The target is a thymidine kinase from the Patescibacteria group, or possibly one domain of it. Enzymes of this family phosphorylate thymidine for DNA synthesis.

Target sequence: MSQFNTGFLEVICGPMFCGKTEELIRRVRRAIIAKKQVLVFKHQLDTRYVKRNLMSHSKISHRSKVVKSAKDILKKITPRTQVVAIDEAMLFGTELITVVEKLVNQGKRVIVSGLSSTFDAQPFEPIPSLMAVADRVDKLSAVCNNCGKEAIFHKKLTNNHIDALAITAKHVGEKDIYEARCRQCFNLD

Starting nanobody (VHH): QVQLVESGGGLVQPGGSLRLSCAASGSITRVPVMGWYRQAPGEQRESVASMLLGLFSGYADSVKGRFTISRDNAKNTVALQMNSLKPEDTAVYYCHAIIQRGSDLEDYWGQGTQVTVSS

The two are predicted to dock like this:
Amino acid sequence: MSQFNTGFLEVICGPMFCGKTEELIRRVRRAIIAKKQVLVFKHQLDTRYVKRNLMSHSKISHRSKVVKSAKDILKKITPRTQVVAIDEAMLFGTELITVVEKLVNQGKRVIVSGLSSTFDAQPFEPIPSLMAVADRVDKLSAVCNNCGKEAIFHKKLTNNHIDALAITAKHVGEKDIYEARCRQCFNLD
Amino acid sequence: QVQLVESGGGLVQPGGSLRLSCAASGSITRVPVMGWYRQAPGEQRESVASMLLGLFSGYADSVKGRFTISRDNAKNTVALQMNSLKPEDTAVYYCHAIIQRGSDLEDYWGQGTQVTVSS
């Protein structure tokens, strides 16, 4: 392959519970096996509030950086960096769109993982904008908690606390309870 | 300069309800986190509820099922609906936000609003 100045943007997206982080890890692992120079970026808020953790994989944790903003990603990149993975894109906001464009223009392979929609089924930037300019988009689905069909939505169940007690198999504790829903079942409640 | 402006505190009988509100204003790029902490006399300040990006919420065990956090992203406001209030909910409630200003990401606090649950 003739390689000069052409980067590549991959987007992994979908609802909660669709396996986005697992797919990101899979691609990062393959890049590491292929001897690529890989950096993985997590937002500081992921560490503080989400605690969903790429660090359980030792080879990935060594290559992981925690940053406060999308622009800080550019400060951590070196000319040797070949693959840039970014998890939980929504934590970075729309500033990430410009940063990803710059990395791709530098010839990097950029892999972005994040939610495509909110719990009320609205676009959740920056994923929709990144999808529009990505070379590859994998929109994953989950399994509908109500009927078992493919689910592209996630629904927040804690808005009606009295009824939420009847659905206690989904925890009402320190966090809201979410579940995956297909289009039909998302609209039923 | 950034300000958090709170409202909605007061005195209520046990079993009653109150709704707290807080708005963030000033030089703000975005507000990824908004939430509520409380402090009773002689106690440490504790998290009550937090909302990340208007999607991910967390609640203290003592308020789960009774309190609901909600957020209006367009106005950078957060509300706390407090139902089935108990005397042990009596505290000063502080609005909390994590606010991005350019490349900086910092915690900000409101002045606090008193909630008193008493017969």

The site combined hydrophobic target residues, including L45, Y49, M90, L91 and F124, with charged ones such as R48, E95 and D176. Numbering runs sequentially along each chain rather than following an antibody scheme. All structures and binding outcomes here were predicted, with no experimental affinity measurements behind them. Each round edited the best design so far, called the template, and was compared with it.

## Round 1: G58R

Binder G58, in CDR2, only grazed target K175. With arginine there, predicted binding was essentially unchanged, and the template was kept. R58 rested against K175, but contact between two positively charged residues may have offered little net benefit.

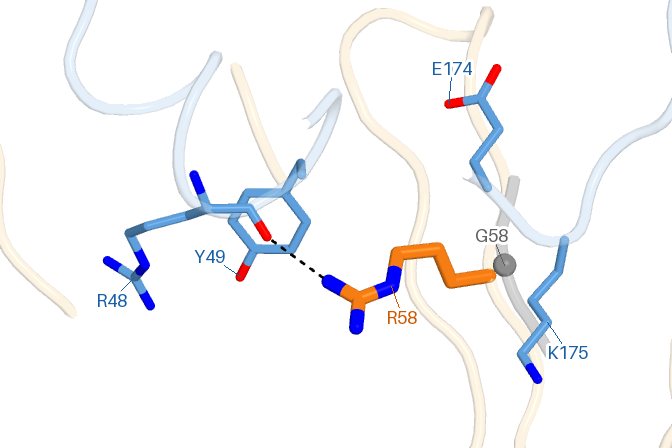
G58R near target R48, Y49, E174 and K175, with the old side chain gray, the new one orange and target residues blue. Dashes in these pictures mark polar contacts in a single prediction; the text goes by what most predictions agree on, which may be fewer bonds.

## Round 2: R30W, P32N, Q100L and G102D

In CDR1, R30 hydrogen-bonded to the backbone of target L91 and lay against F92, while P32 touched target L45. In CDR3, Q100 hydrogen-bonded to target E95, which G102 brushed. Together, the edits were predicted to weaken binding and were dropped.

The nanobody repositioned. W30 hydrogen-bonded to the target's M90 backbone and met G93, T94 and E125, but L100 could not replace glutamine's hydrogen bond. Binder D107 also lost its salt bridge to target R48. These polar losses may have outweighed the gains, though no single edit could be blamed.

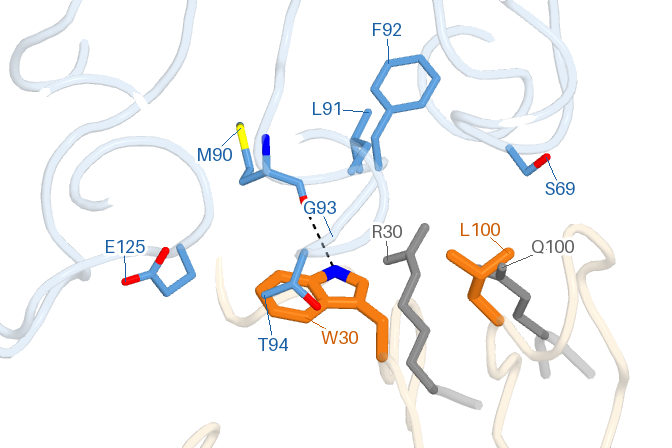
R30W and Q100L with target S69, M90, L91, F92, G93, T94 and E125.

## Round 3: G58N

This edit gave G58, still at the fringe of target K175, a small polar side chain. It made no appreciable difference to predicted binding and was not retained. N58 merely skimmed target Y49 and E174. Like round 1, this suggested a tolerant position that contributed little.

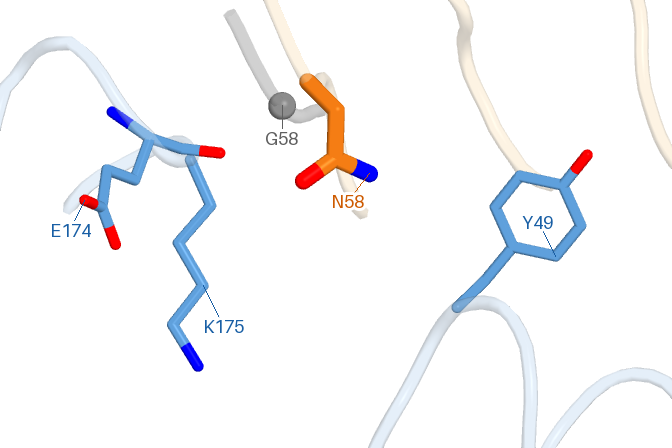
G58N beside target Y49, E174 and K175.

## Round 4: L53F

L53, in CDR2, nestled against target M90, L91 and F124. Phenylalanine made a far poorer predicted binder, so leucine stayed. The complex could not be modelled reliably, leaving no new contacts to interpret. Possibly the rigid, larger ring did not fit where leucine had, despite being hydrophobic too.

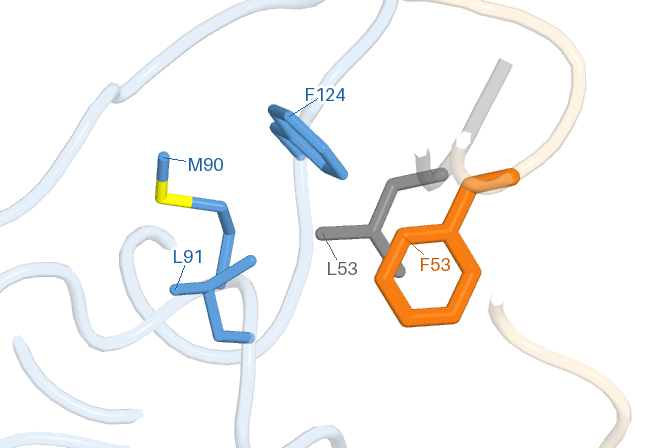
L53F with target M90, L91 and F124.

## Round 5: G54D

G54, the next CDR2 residue, made only faint contact with target F119. Predicted binding was improved by aspartate, and this design became the template.

D54 itself lay only loosely near target T118, F119 and F124, but the nanobody settled differently. Binder L52 gained contact with target Y49, L55 with target M90 and F56 with target Y178, while binder L53 left M90. The benefit was probably indirect: replacing a flexible glycine may have favored a loop shape that seated its hydrophobic neighbors better.

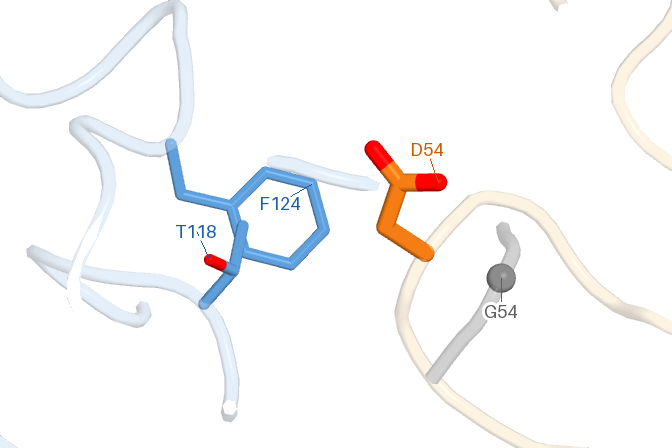
G54D near target T118 and F124.

## Round 6: T29E, L53M, S57R and D107W

T29, in CDR1, brushed target E95, and L53 leaned on target L91. S57, in CDR2, hydrogen-bonded to target K156 and D176, including a backbone pairing with D176. D107, in CDR3, formed the salt bridge to target R48.

Predicted binding was greatly reduced, and the set was discarded. No dependable binding arrangement emerged. Removing both the serine hydroxyl and the aspartate charge was a plausible cause, but their effects could not be separated from the other edits.

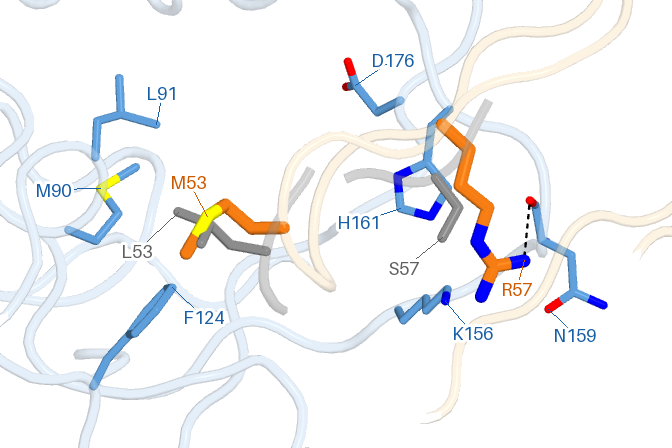
S57R and L53M with target M90, L91, F124, K156, N159, H161 and D176.

## Round 7: T29H, V33M, L52I and L105E

T29 lay at the edge of target E95. The other three residues made nonpolar contacts: V33 (CDR1) with target L45 and Y49, L52 (CDR2) with target Y49 and L91, and L105 (CDR3) with target L45 and K68. The combination was predicted to weaken binding sharply and was set aside.

In the shifted complex, M33 and I52 both touched target L45 and Y49, while E105 traded leucine's packing for a hydrogen bond to target H43. Binder R30, F56 and I98 also lost contacts. Putting a charge beside the hydrophobic patch may have contributed.

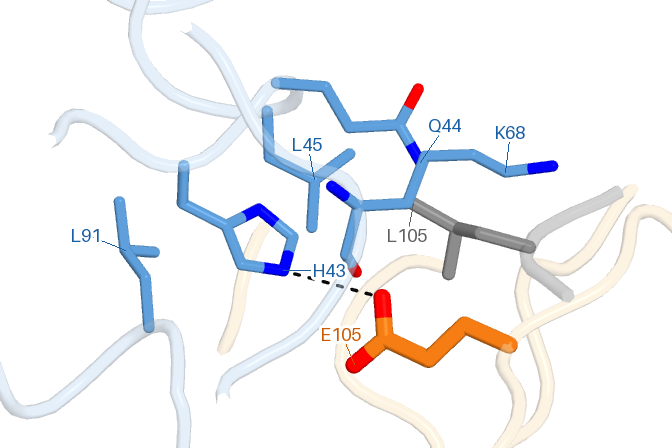
L105E with target H43, Q44, L45, K68 and L91.

## Round 8: L105Y

Here only L105 changed, the residue lying against target L45 and K68. The tyrosine variant was a much poorer predicted binder and went no further. Its placement on the target was too uncertain to read, though the ring may have been too bulky for this spot.

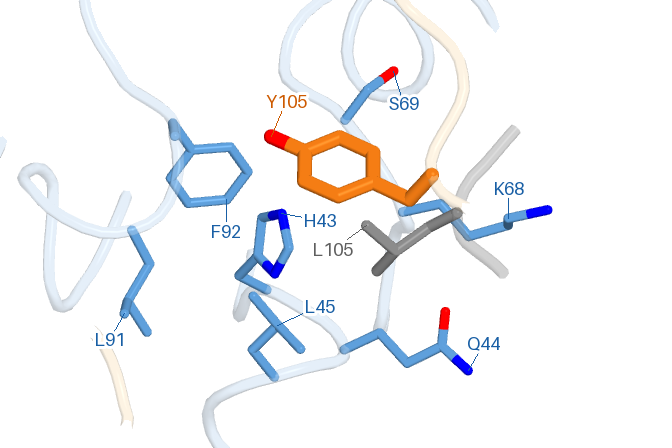
L105Y amid target H43, Q44, L45, K68, S69, L91 and F92.

## Round 9: L105I

The same leucine, touching target L45 and K68, was exchanged for its isomer. Predicted binding fell steeply, so the template kept L105.

I105 held on to K68 but lost L45, and added hydrophobic contacts from binder L53 and L55 did not compensate. Isoleucine branches closer to the backbone, so this position apparently depended on leucine's shape as well as its hydrophobicity. The contacts alone did not explain so large a drop.

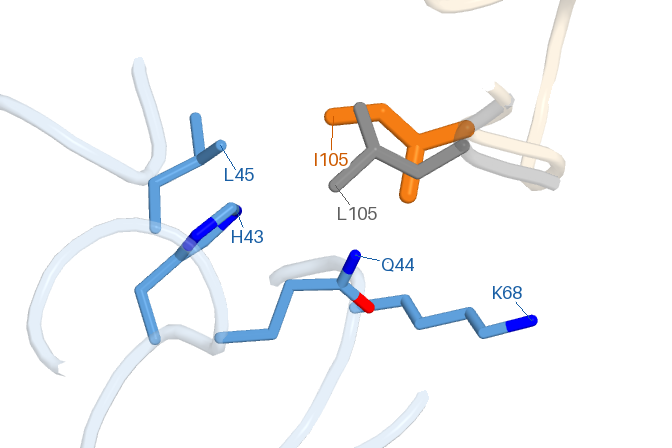
L105I with target H43, Q44, L45 and K68.

## Round 10: R30K, D54Q, L55F and G102Y

R30 engaged the target's L91 backbone and F92, while D54 hovered near target T118, F119 and F124. L55 sat against target M90 and F124, with a backbone hydrogen bond to Y178. G102 grazed target E95.

These edits greatly reduced predicted binding and were rejected. The model gave no trustworthy complex, so the cause stayed unclear. Replacing D54 might have undone the rearrangement from round 5.

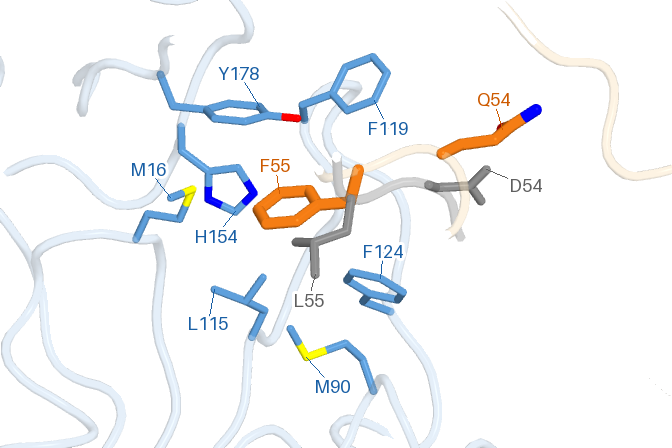
L55F and D54Q with target M16, M90, L115, F119, F124, H154 and Y178.

## Round 11: Y59V, Q100V, G102L and S103M

Y59, in CDR2, lightly touched target G173 and E174. Q100 hydrogen-bonded to target E95, with G102 nearby. S103, in CDR3, skirted target K68, S69, K71, D72 and K75. The result was a far weaker predicted binder, and the template stood.

M103 lay along target K71 and K75, but V59 only brushed target H161, and neither V100 nor L102 made a consistent contact. Nonpolar side chains may have been poorly matched to this charged rim.

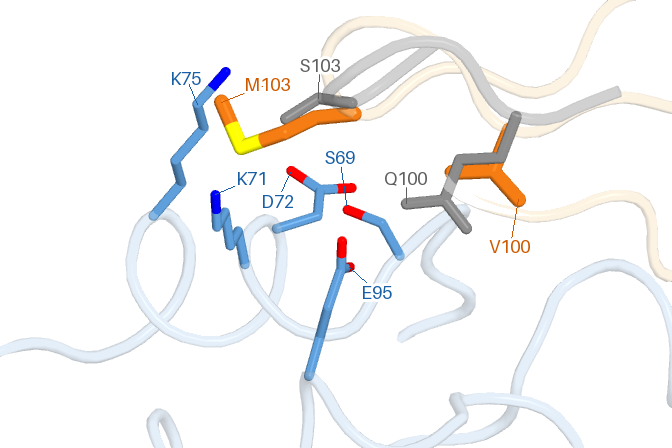
S103M and Q100V with target S69, K71, D72, K75 and E95.

## Round 12: S103E

This edit placed a negative charge at S103, loosely adjacent to target K68, S69, K71, D72 and K75. Predicted binding was reduced, and serine remained.

E103 did form a salt bridge with target K75 and touched K71. Exposed salt bridges often barely repay the cost of displacing water, and nearby target D72 may have repelled the glutamate.

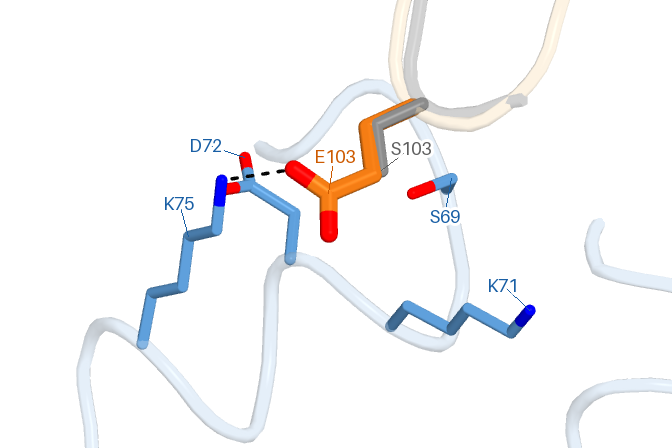
S103E with target S69, K71, D72 and K75.

## Round 13: S103N

S103, beside the same lysine-rich stretch of target, next became a neutral amide. Predicted binding stayed about level, and the edit was not adopted. N103 hydrogen-bonded to target S69, perhaps merely replacing a bond to water. Small neutral residues seemed to suit this position better than glutamate.

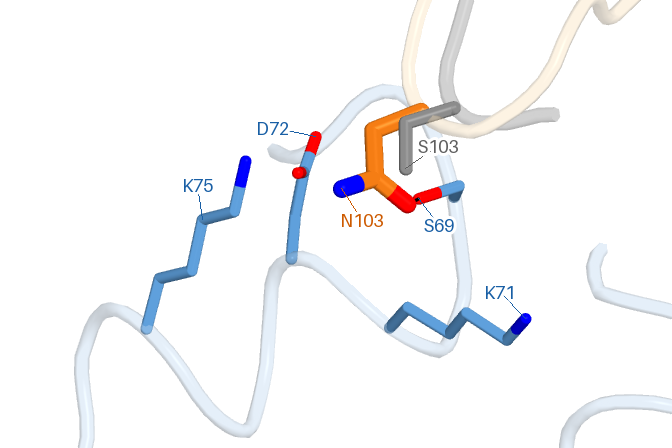
S103N with target S69, K71, D72 and K75.

## Round 14: R30W, P32N, D54G and Q100L

Three edits from round 2 returned, alongside a reversal of round 5. R30 had contacted target L91 and F92, P32 target L45, and Q100 target E95, while D54 lay near target T118, F119 and F124.

The set was predicted to weaken binding severely and was abandoned. No credible docked structure resulted. Giving up D54 probably added to the cost of the other three edits, whose individual effects remained unresolved.

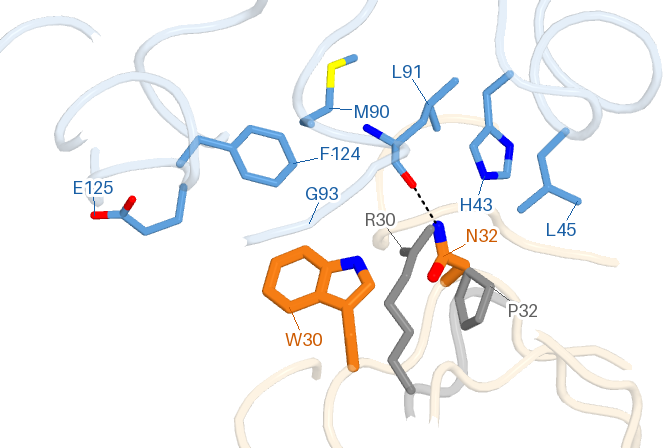
R30W and P32N with target H43, L45, M90, L91, G93, F124 and E125.

## Round 15: L55Y, G58S, I98M and Q100Y

L55 contacted target M90, F124 and, through its backbone, Y178. G58 grazed target E174 and K175. In CDR3, I98 lay against target L45 and Y49, and Q100 hydrogen-bonded to target E95. Predicted binding was improved, and all four edits entered the template.

Y55 kept leucine's contacts, reached target V50 and L115, and hydrogen-bonded to target E88. Y100 left E95 to lie against target K68, hydrogen-bonding to its backbone and to H43. M98 added target R48, and S58 met target K175. As the nanobody shifted, binder L52 lost target Y49 and binder F56 lost target M16. The tyrosines plausibly helped by combining packing with hydrogen bonding, but no edit was tested alone.

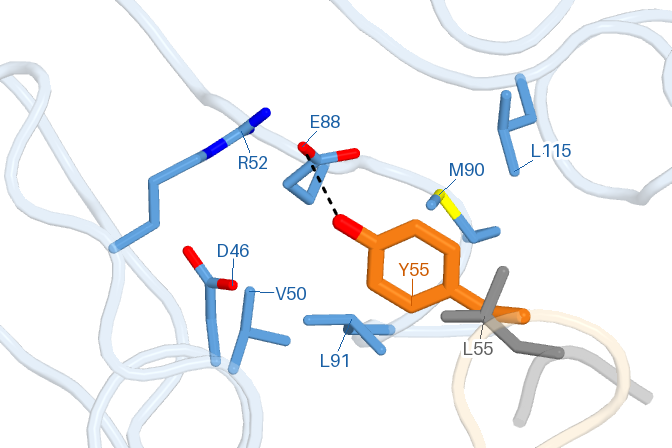
L55Y with target D46, V50, R52, E88, M90, L91 and L115.

## What the predictions favored

The best design carried G54D, L55Y, G58S, I98M and Q100Y. It was a far better predicted binder than the start, although its interface was modelled with only moderate confidence.

Final sequence: QVQLVESGGGLVQPGGSLRLSCAASGSITRVPVMGWYRQAPGEQRESVASMLLDYFSSYADSVKGRFTISRDNAKNTVALQMNSLKPEDTAVYYCHAMIYRGSDLEDYWGQGTQVTVSS

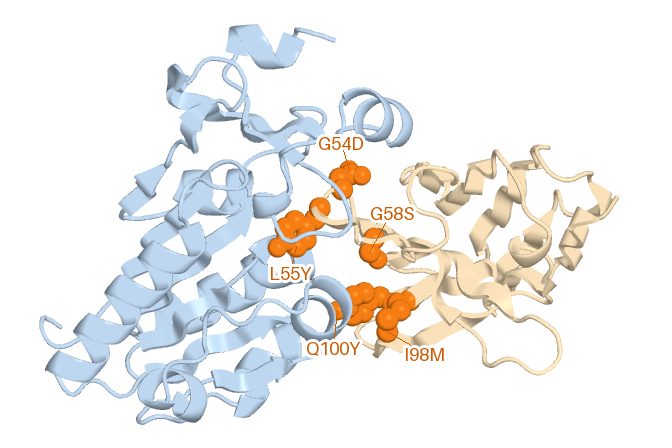
The final complex, with the target pale blue, the binder pale orange and side chains that differ from the start as orange spheres.

The predictions favored well-fitted hydrophobic side chains at the center. Binder P32, V33, L52, F56, M98 and L105 covered the target's L45 and Y49 patch, while binder L53 met target L91 and F124. Leucine was preferred at 53 and 105, and aspartate over glycine at 54. Tyrosines at binder 55 and 100, supported only as part of a set, paired a ring with a hydroxyl near target E88 and H43, respectively.

Around that center, the best model retained polar anchors: binder R30 to the target's L91 and F92 backbone, binder S57 to target K156 and D176, and binder D107 to target R48. Binder position 58 tolerated varied side chains, while 103 favored small, neutral polar ones.

The predictions argued against phenylalanine at 53, tyrosine or isoleucine at 105, and glutamate at 103. Less directly, they discouraged replacing the polar anchors or making the CDR3 stretch from 100 to 103 uniformly nonpolar.